User: The target is an Smr domain-containing protein from Acidobacteriota: MSLTIKTVNLKSDMPSVEEALQRLARELAIARKENVTLLKIIHGYGSTGAGGDIRIAVQRRLHDQIQEGQVRGCIFGENWSKTDDTTWRLLQAHSELKSDPHLGRRNQGITVVLL
The starting antibody Fv is: VH: EVQLVESGGGLVQPGGSLRLSCAASGFTDDENFIHWVRQAPGKGLEWVASIRFYNGKTYYADSVKGRFTISADTSKNTAYLQMNSLRAEDTAVYYCARADVPMDKLKKPFAYWGQGTLVTVSS VL: DIQMTQSPSSLSASVGDRVTITCRASQSIGYFLAWYQQKPGKAPKLLIYSASILESGVPSRFSGSRSGTDFTLTISSLQPEDFATYYCQQDLGMPFTFGQGTKVEIK

Predicted structure:
């Protein structure tokens, strides 16, 4: 069975952390309505500080969502690879992910969200 | 090592009260829920109530709402289920359970269970 | 509330048999589905989460699958230790709900 995959960029136009979190809430609601099963979140990585703050806040908010039952889990972009046990199990269940361009890139600027 | 230990079960008359305890140990994160799930003799599993230690937010099954109160003492890593106005249909083994929710993996719902404590509501 | 309808309620099987248990959700729950094994006098044990992912230490003869709102637990070659009661559970949200259970008995 094919996944429905979507990518969203939370850092476009240099948002504040609060603006990025509001955008996250909207994009999660849209993704659920559209039956998206794998949502890639671009939040940036913090060599400048600003991308780091957004990353931390987004990953914490997603963790809250997981605990409340609306998100199945996350895989951080640095762990989105065949050597990660959770990723490997997903690749076995959904072989179409083997061609994903982010796989194995260890991109700390993204988080893979499983809905 | 993660452990959940229930206590406080026993025999009680209809209309009576009991307080169950769920002592949790070995967890490094208090942001998770503690859940109560019950199983009547020879029957299936029924979720009863949940509390999130982090903020004390509570949730109840309709079958117990208004009669049962879940609470927590974070200093003791213990959740409680105060059961009032008990009825025969509340007779069950009561389990406490917890999910495993790591930051960057998939959630495992009800990954940890206690041994259960028996509540018998009988004349 | 999301109702989980599990079938069959019981089955008899021999060691080595392929066993299939089904669970239907009353509405879409995506992949928010878990399977538990329970032996008499014991707490349930998580077998499968996210519909198809095996918990650590669970033998590979167990598998889970999803087709829309229909979910299947399969034991490819039943072993003596697999005689137990199996429950599905939706974990999309509260109230969390379980199937009625399937008792797997020796034939």
How does it sit?

Reply: With each chain numbered sequentially, heavy-chain CDR-H3 lies across target H63, I66 and the R72–F76 strand, making backbone hydrogen bonds to R72 and C74. Heavy-chain R52 forms salt bridges with target D64 and E68, while light-chain F32 covers target G69–R72 and L115. All structures and binding effects here, however believable, are computed rather than measured.

User: What does heavy-chain M103W do? This CDR-H3 methionine rests on target H63 and F76.

Reply: Predicted affinity is about the same, so the start remains the running best. Tryptophan adds target Q59 and R60, but the broader contact brings no evident gain.

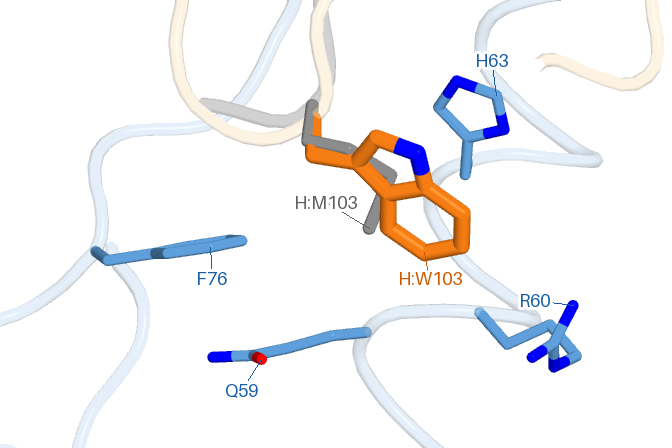
Heavy-chain M103W beside target Q59, R60, H63 and F76, with the old side chain gray, the new one orange and target residues blue. Throughout, dashed lines are the polar contacts of just the one model drawn; some don't hold up in repeat predictions, and the text doesn't count them.

User: And heavy-chain R52Y? Besides its salt bridges, this CDR-H2 arginine leans on target Q67.

Reply: The calculation strongly disfavors it, and no reliable pose emerges. Neutral tyrosine cannot form salt bridges with the two acids, a likely cause.

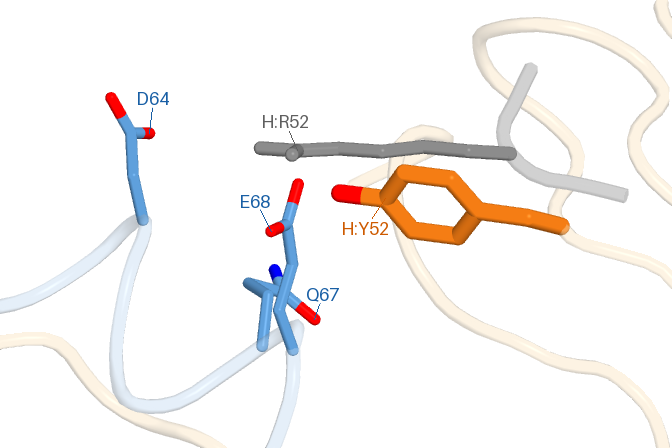
Heavy-chain R52Y with target D64, Q67 and E68.

User: Next is heavy-chain N32T + L106K with light-chain F32M. N32 grazes target Q67, L106 contacts target R72, G73, T86 and L114, and F32 covers its patch around target V71.

Reply: Predicted affinity is far lower, and the placement is uncertain. Putting a charge against L114 or losing the aromatic ring could hurt, but the swaps are not separated.

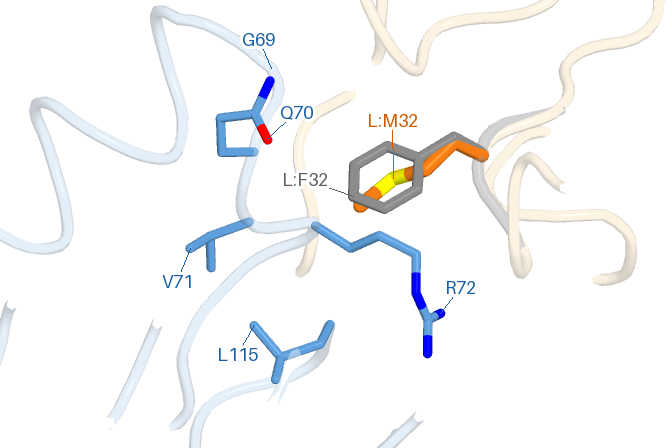
Light-chain F32M, laid onto the earlier pose, with target G69–R72 and L115.

User: What about heavy-chain E31Y with light-chain L92G? E31 sits near the like-charged target D64, and L92 brushes target E68–Q70.

Reply: The pair is disfavored by the calculation, with no dependable pose to explain why. Any relief of charge repulsion is apparently outweighed.

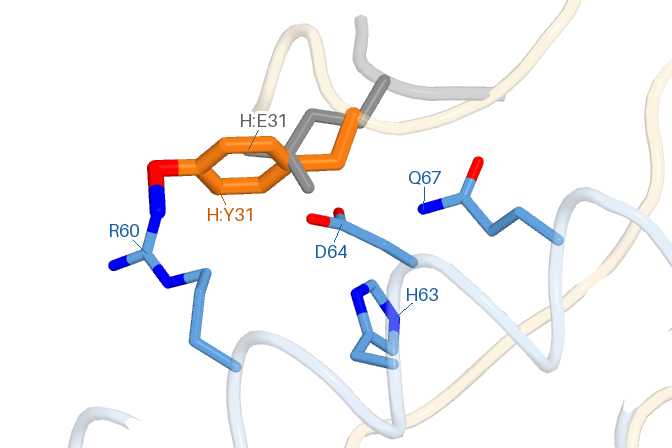
Heavy-chain E31Y with target R60, H63, D64 and Q67.

User: How about heavy-chain D29N + R52P with light-chain S52G? D29 has no stable contact, R52 holds its salt bridges, and S52 skims target A93.

Reply: Predicted affinity is lower, and the pose is unresolved. Losing the arginine is the natural suspect, given R52Y, though the other swaps may contribute.

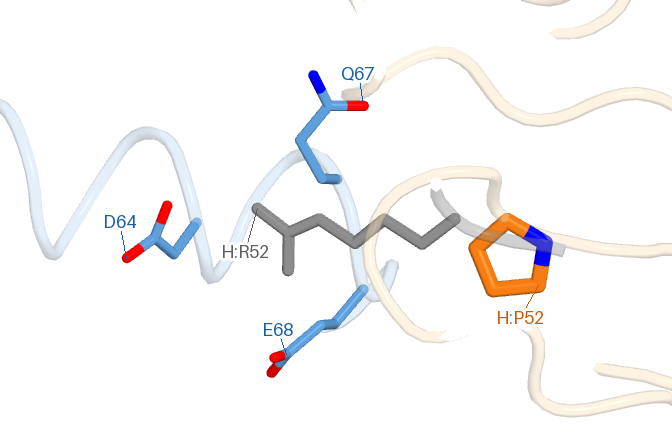
Heavy-chain R52P with target D64, Q67 and E68.

User: Then comes heavy-chain E31D + F33Y + M103W. In CDR-H1, E31 is near target D64 and F33 rests on target Q67, while M103 meets target H63 and F76.

Reply: This is strongly favored by the calculation and becomes the running best. D31 makes a backbone hydrogen bond with target Q67, Y33 hydrogen-bonds to target E68, and W103 contacts target Q59, R60 and H63. Heavy-chain K57 also gains a salt bridge to E68. Since M103W alone changed little, the CDR-H1 swaps probably matter, perhaps because tyrosine's hydroxyl suits the carboxylate, but neither is isolated.

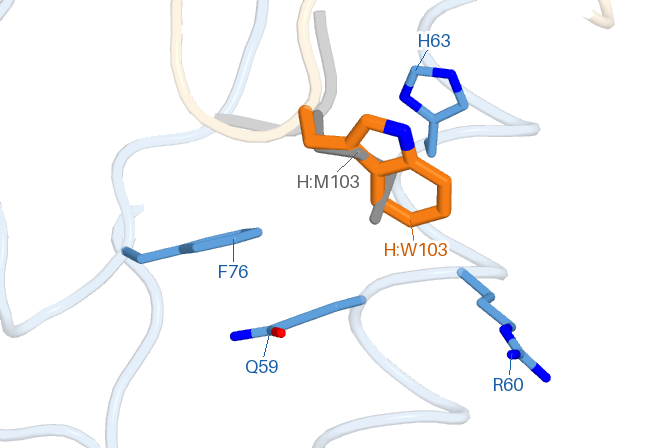
Heavy-chain M103W with target Q59, R60, H63 and F76.

User: On that design, what does light-chain F32A do? The CDR-L1 ring now touches target V71, R72 and L115.

Reply: Predicted affinity is lower. Alanine reaches only R72, and a new salt bridge from light-chain D91 to that residue seemingly cannot replace the lost hydrophobic cover.

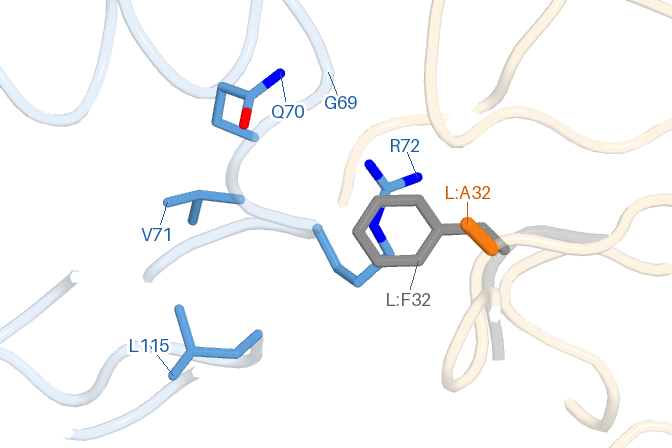
Light-chain F32A with target G69–R72 and L115.

User: And heavy-chain L106S, where leucine nestles against target R72, T86 and L114?

Reply: The calculation heavily disfavors it and finds no trustworthy pose. Small, polar serine probably cannot fill the space against L114, suggesting that this leucine anchors the loop.

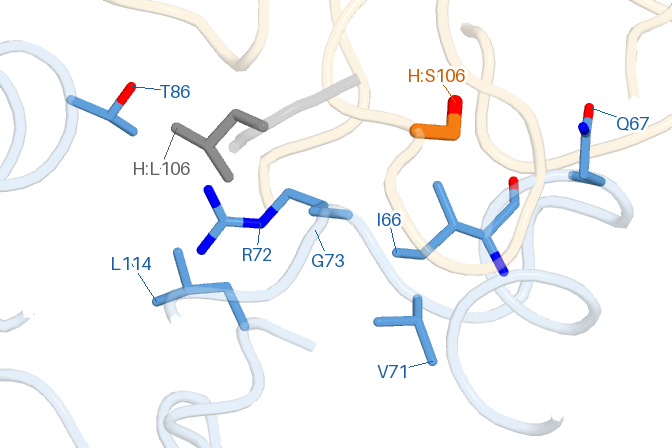
Heavy-chain L106S, laid onto the earlier pose, with target residues including R72, T86 and L114.

User: Heavy-chain P102 only grazes target H63. How does P102N fare?

Reply: Predicted affinity is lower. Asparagine just brushes target H63 and I66, and heavy-chain K105 loses contact with target T86. Proline may help by holding CDR-H3 in shape.

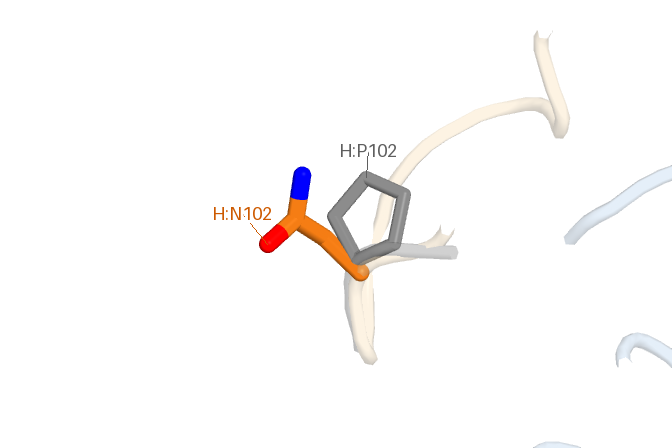
Heavy-chain P102N, with no target residue close enough to draw.

User: What of heavy-chain P102L + L106V + K107T? P102 and L106 sit as before, while K107 touches target I66 and pairs its backbone with target R72.

Reply: They are strongly disfavored by the calculation, and the docking is uncertain. Two of these positions already suffered from single swaps, so K107T cannot be judged separately.

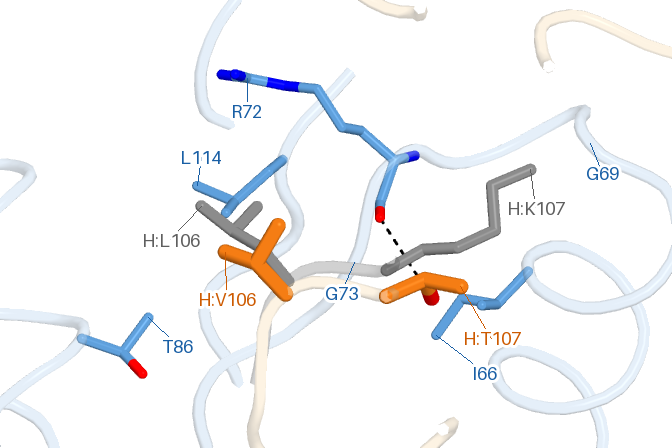
Heavy-chain L106V + K107T with target I66, G69, R72, G73, T86 and L114.

User: The next round is heavy-chain Y33R + R52K with light-chain Y31P. Y33 bonds to target E68, R52 bridges target D64 and E68, and Y31 contacts target R72 and H94.

Reply: Predicted affinity is much lower, with no settled pose. Positive charge near the acids may be insufficient without the right geometry, although proline in CDR-L1 could also be responsible.

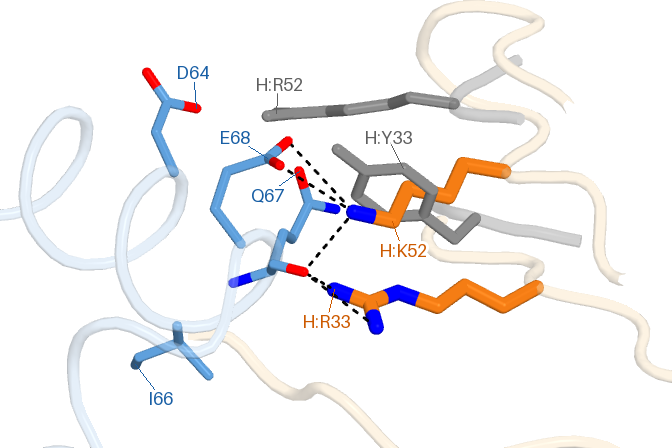
Heavy-chain R52K + Y33R with target D64, I66, Q67 and E68.

User: What about heavy-chain D104G? The aspartate lies against target F76 and hydrogen-bonds to target N79.

Reply: The calculation favors it, making it the running best. Glycine only lightly meets target C74–F76, so added contact is not the explanation. It may ease crowding, spare the cost of desolvating a charge, or allow a better turn.

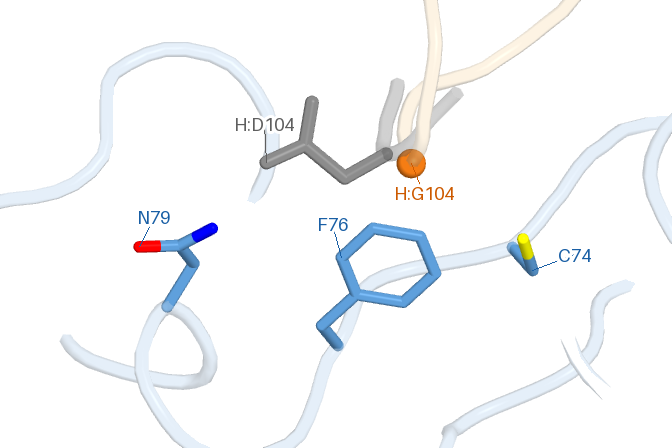
Heavy-chain D104G with target C74, F76 and N79.

User: And heavy-chain D31N with light-chain P95L? D31 has its backbone bond with target Q67, and P95 makes no lasting contact.

Reply: Predicted affinity is higher, and both swaps join the running best. N31 keeps that bond, and L95 has no regular contact either. Heavy-chain Y59 gains a hydrogen bond to target E68, and heavy-chain K107 one to target Q67's backbone. Removing a charge near the acidic helix could help, as could reshaping CDR-L3.

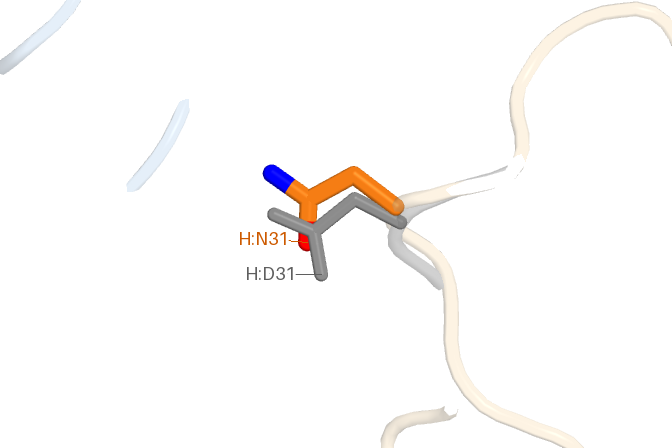
Heavy-chain D31N, with no target residue near enough to show.

User: What does heavy-chain G104I do, given glycine's faint contact with target C74–F76?

Reply: It is sharply disfavored by the calculation. Isoleucine contacts target Q59, H63, C74 and F76, but heavy-chain L106 trades target I75 for T86, and light-chain F32 loses target L115. The branched side chain probably strains or shifts the loop.

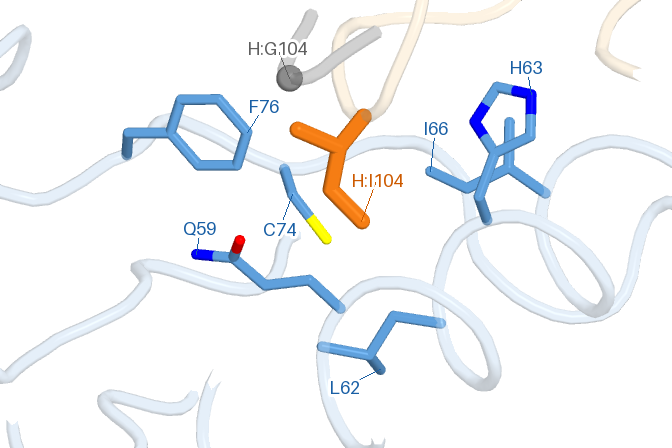
Heavy-chain G104I with target Q59, L62, H63, I66, C74 and F76.

User: Next is heavy-chain R52Y + V101L with light-chain M94Y. R52 bridges the acids, V101 sits on target H63, I66 and Q67, and M94 touches target E68.

Reply: Predicted affinity is far lower. Y52 hydrogen-bonds to the target backbone at Q67 and E68, L101 loses H63, and Y94 still touches E68. The arginine's salt bridges vanish, as do the bonds from heavy-chain Y33 and K57 to E68's side chain. Dismantling that network is the likeliest cause.

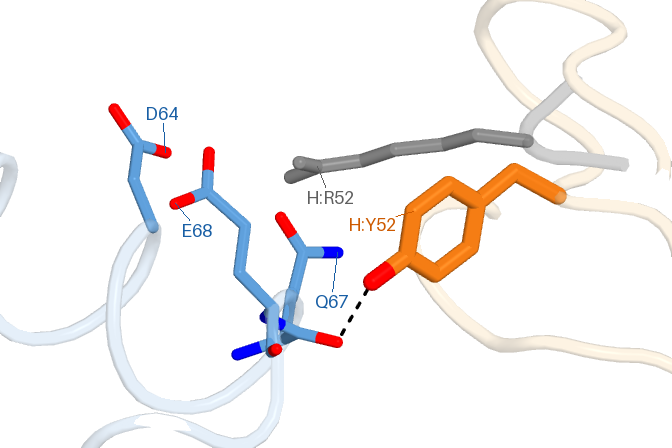
Heavy-chain R52Y with target D64, Q67 and E68.

User: How about heavy-chain V101L + G104V with light-chain E55Q? V101 and G104 sit as before, and E55 skims target R89.

Reply: The calculation strongly disfavors the set. L101 and Q55 keep the old contacts, while V104 presses against target Q59, H63, C74 and F76. Heavy-chain L106 shifts as it did with G104I, which points to bulk at 104 without clearing the other swaps.

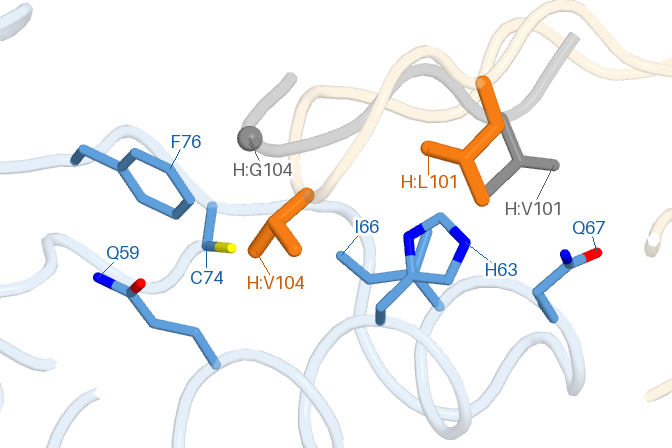
Heavy-chain G104V + V101L with target Q59, H63, I66, Q67, C74 and F76.

User: And light-chain Y31W, where tyrosine touches target T37, R72 and H94?

Reply: Predicted affinity is essentially unchanged, so the running best stays. Tryptophan keeps R72 and H94 and exchanges T37 for target M1, suggesting that either ring serves.

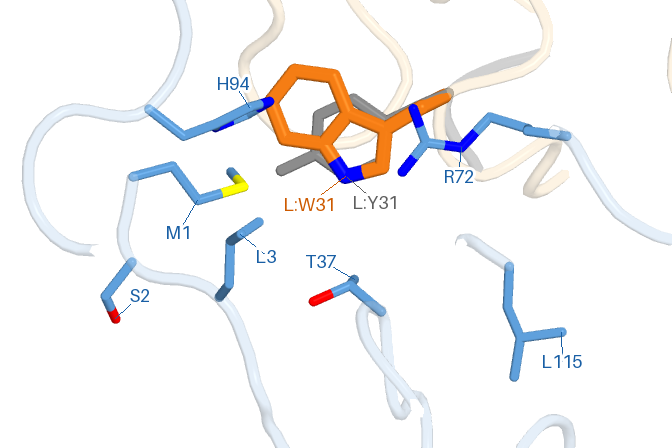
Light-chain Y31W with target residues including M1, T37, R72 and H94.

User: Which design comes out best overall?

Reply: It carries heavy-chain E31N + F33Y + M103W + D104G and light-chain P95L, with a confidently modelled interface and far higher predicted affinity than the start: VH: EVQLVESGGGLVQPGGSLRLSCAASGFTDDNNYIHWVRQAPGKGLEWVASIRFYNGKTYYADSVKGRFTISADTSKNTAYLQMNSLRAEDTAVYYCARADVPWGKLKKPFAYWGQGTLVTVSS VL: DIQMTQSPSSLSASVGDRVTITCRASQSIGYFLAWYQQKPGKAPKLLIYSASILESGVPSRFSGSRSGTDFTLTISSLQPEDFATYYCQQDLGMLFTFGQGTKVEIK

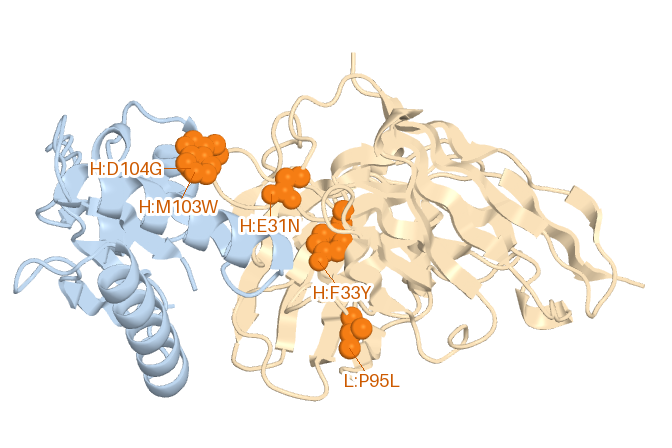
The final complex, with the target pale blue, the binder pale orange and side chains differing from the start as orange spheres.

User: So what does this target want from a binder?

Reply: At target D64 and E68, the predictions favor heavy-chain R52, supported at E68 by heavy-chain Y33, K57 and Y59. Along the target's R72–F76 strand, they favor backbone pairing from heavy-chain K105 and K107, with leucine at 106 against target L114, proline at 102 and glycine at 104. Target V71 and L115 suit light-chain F32's aromatic ring.

Larger rings at heavy-chain 103 and light-chain 31 are tolerated but add little alone. The predictions argue against replacing heavy-chain R52, making heavy-chain 106 polar, trimming light-chain F32, or putting a branched side chain at heavy-chain 104, even when it touches more of the target.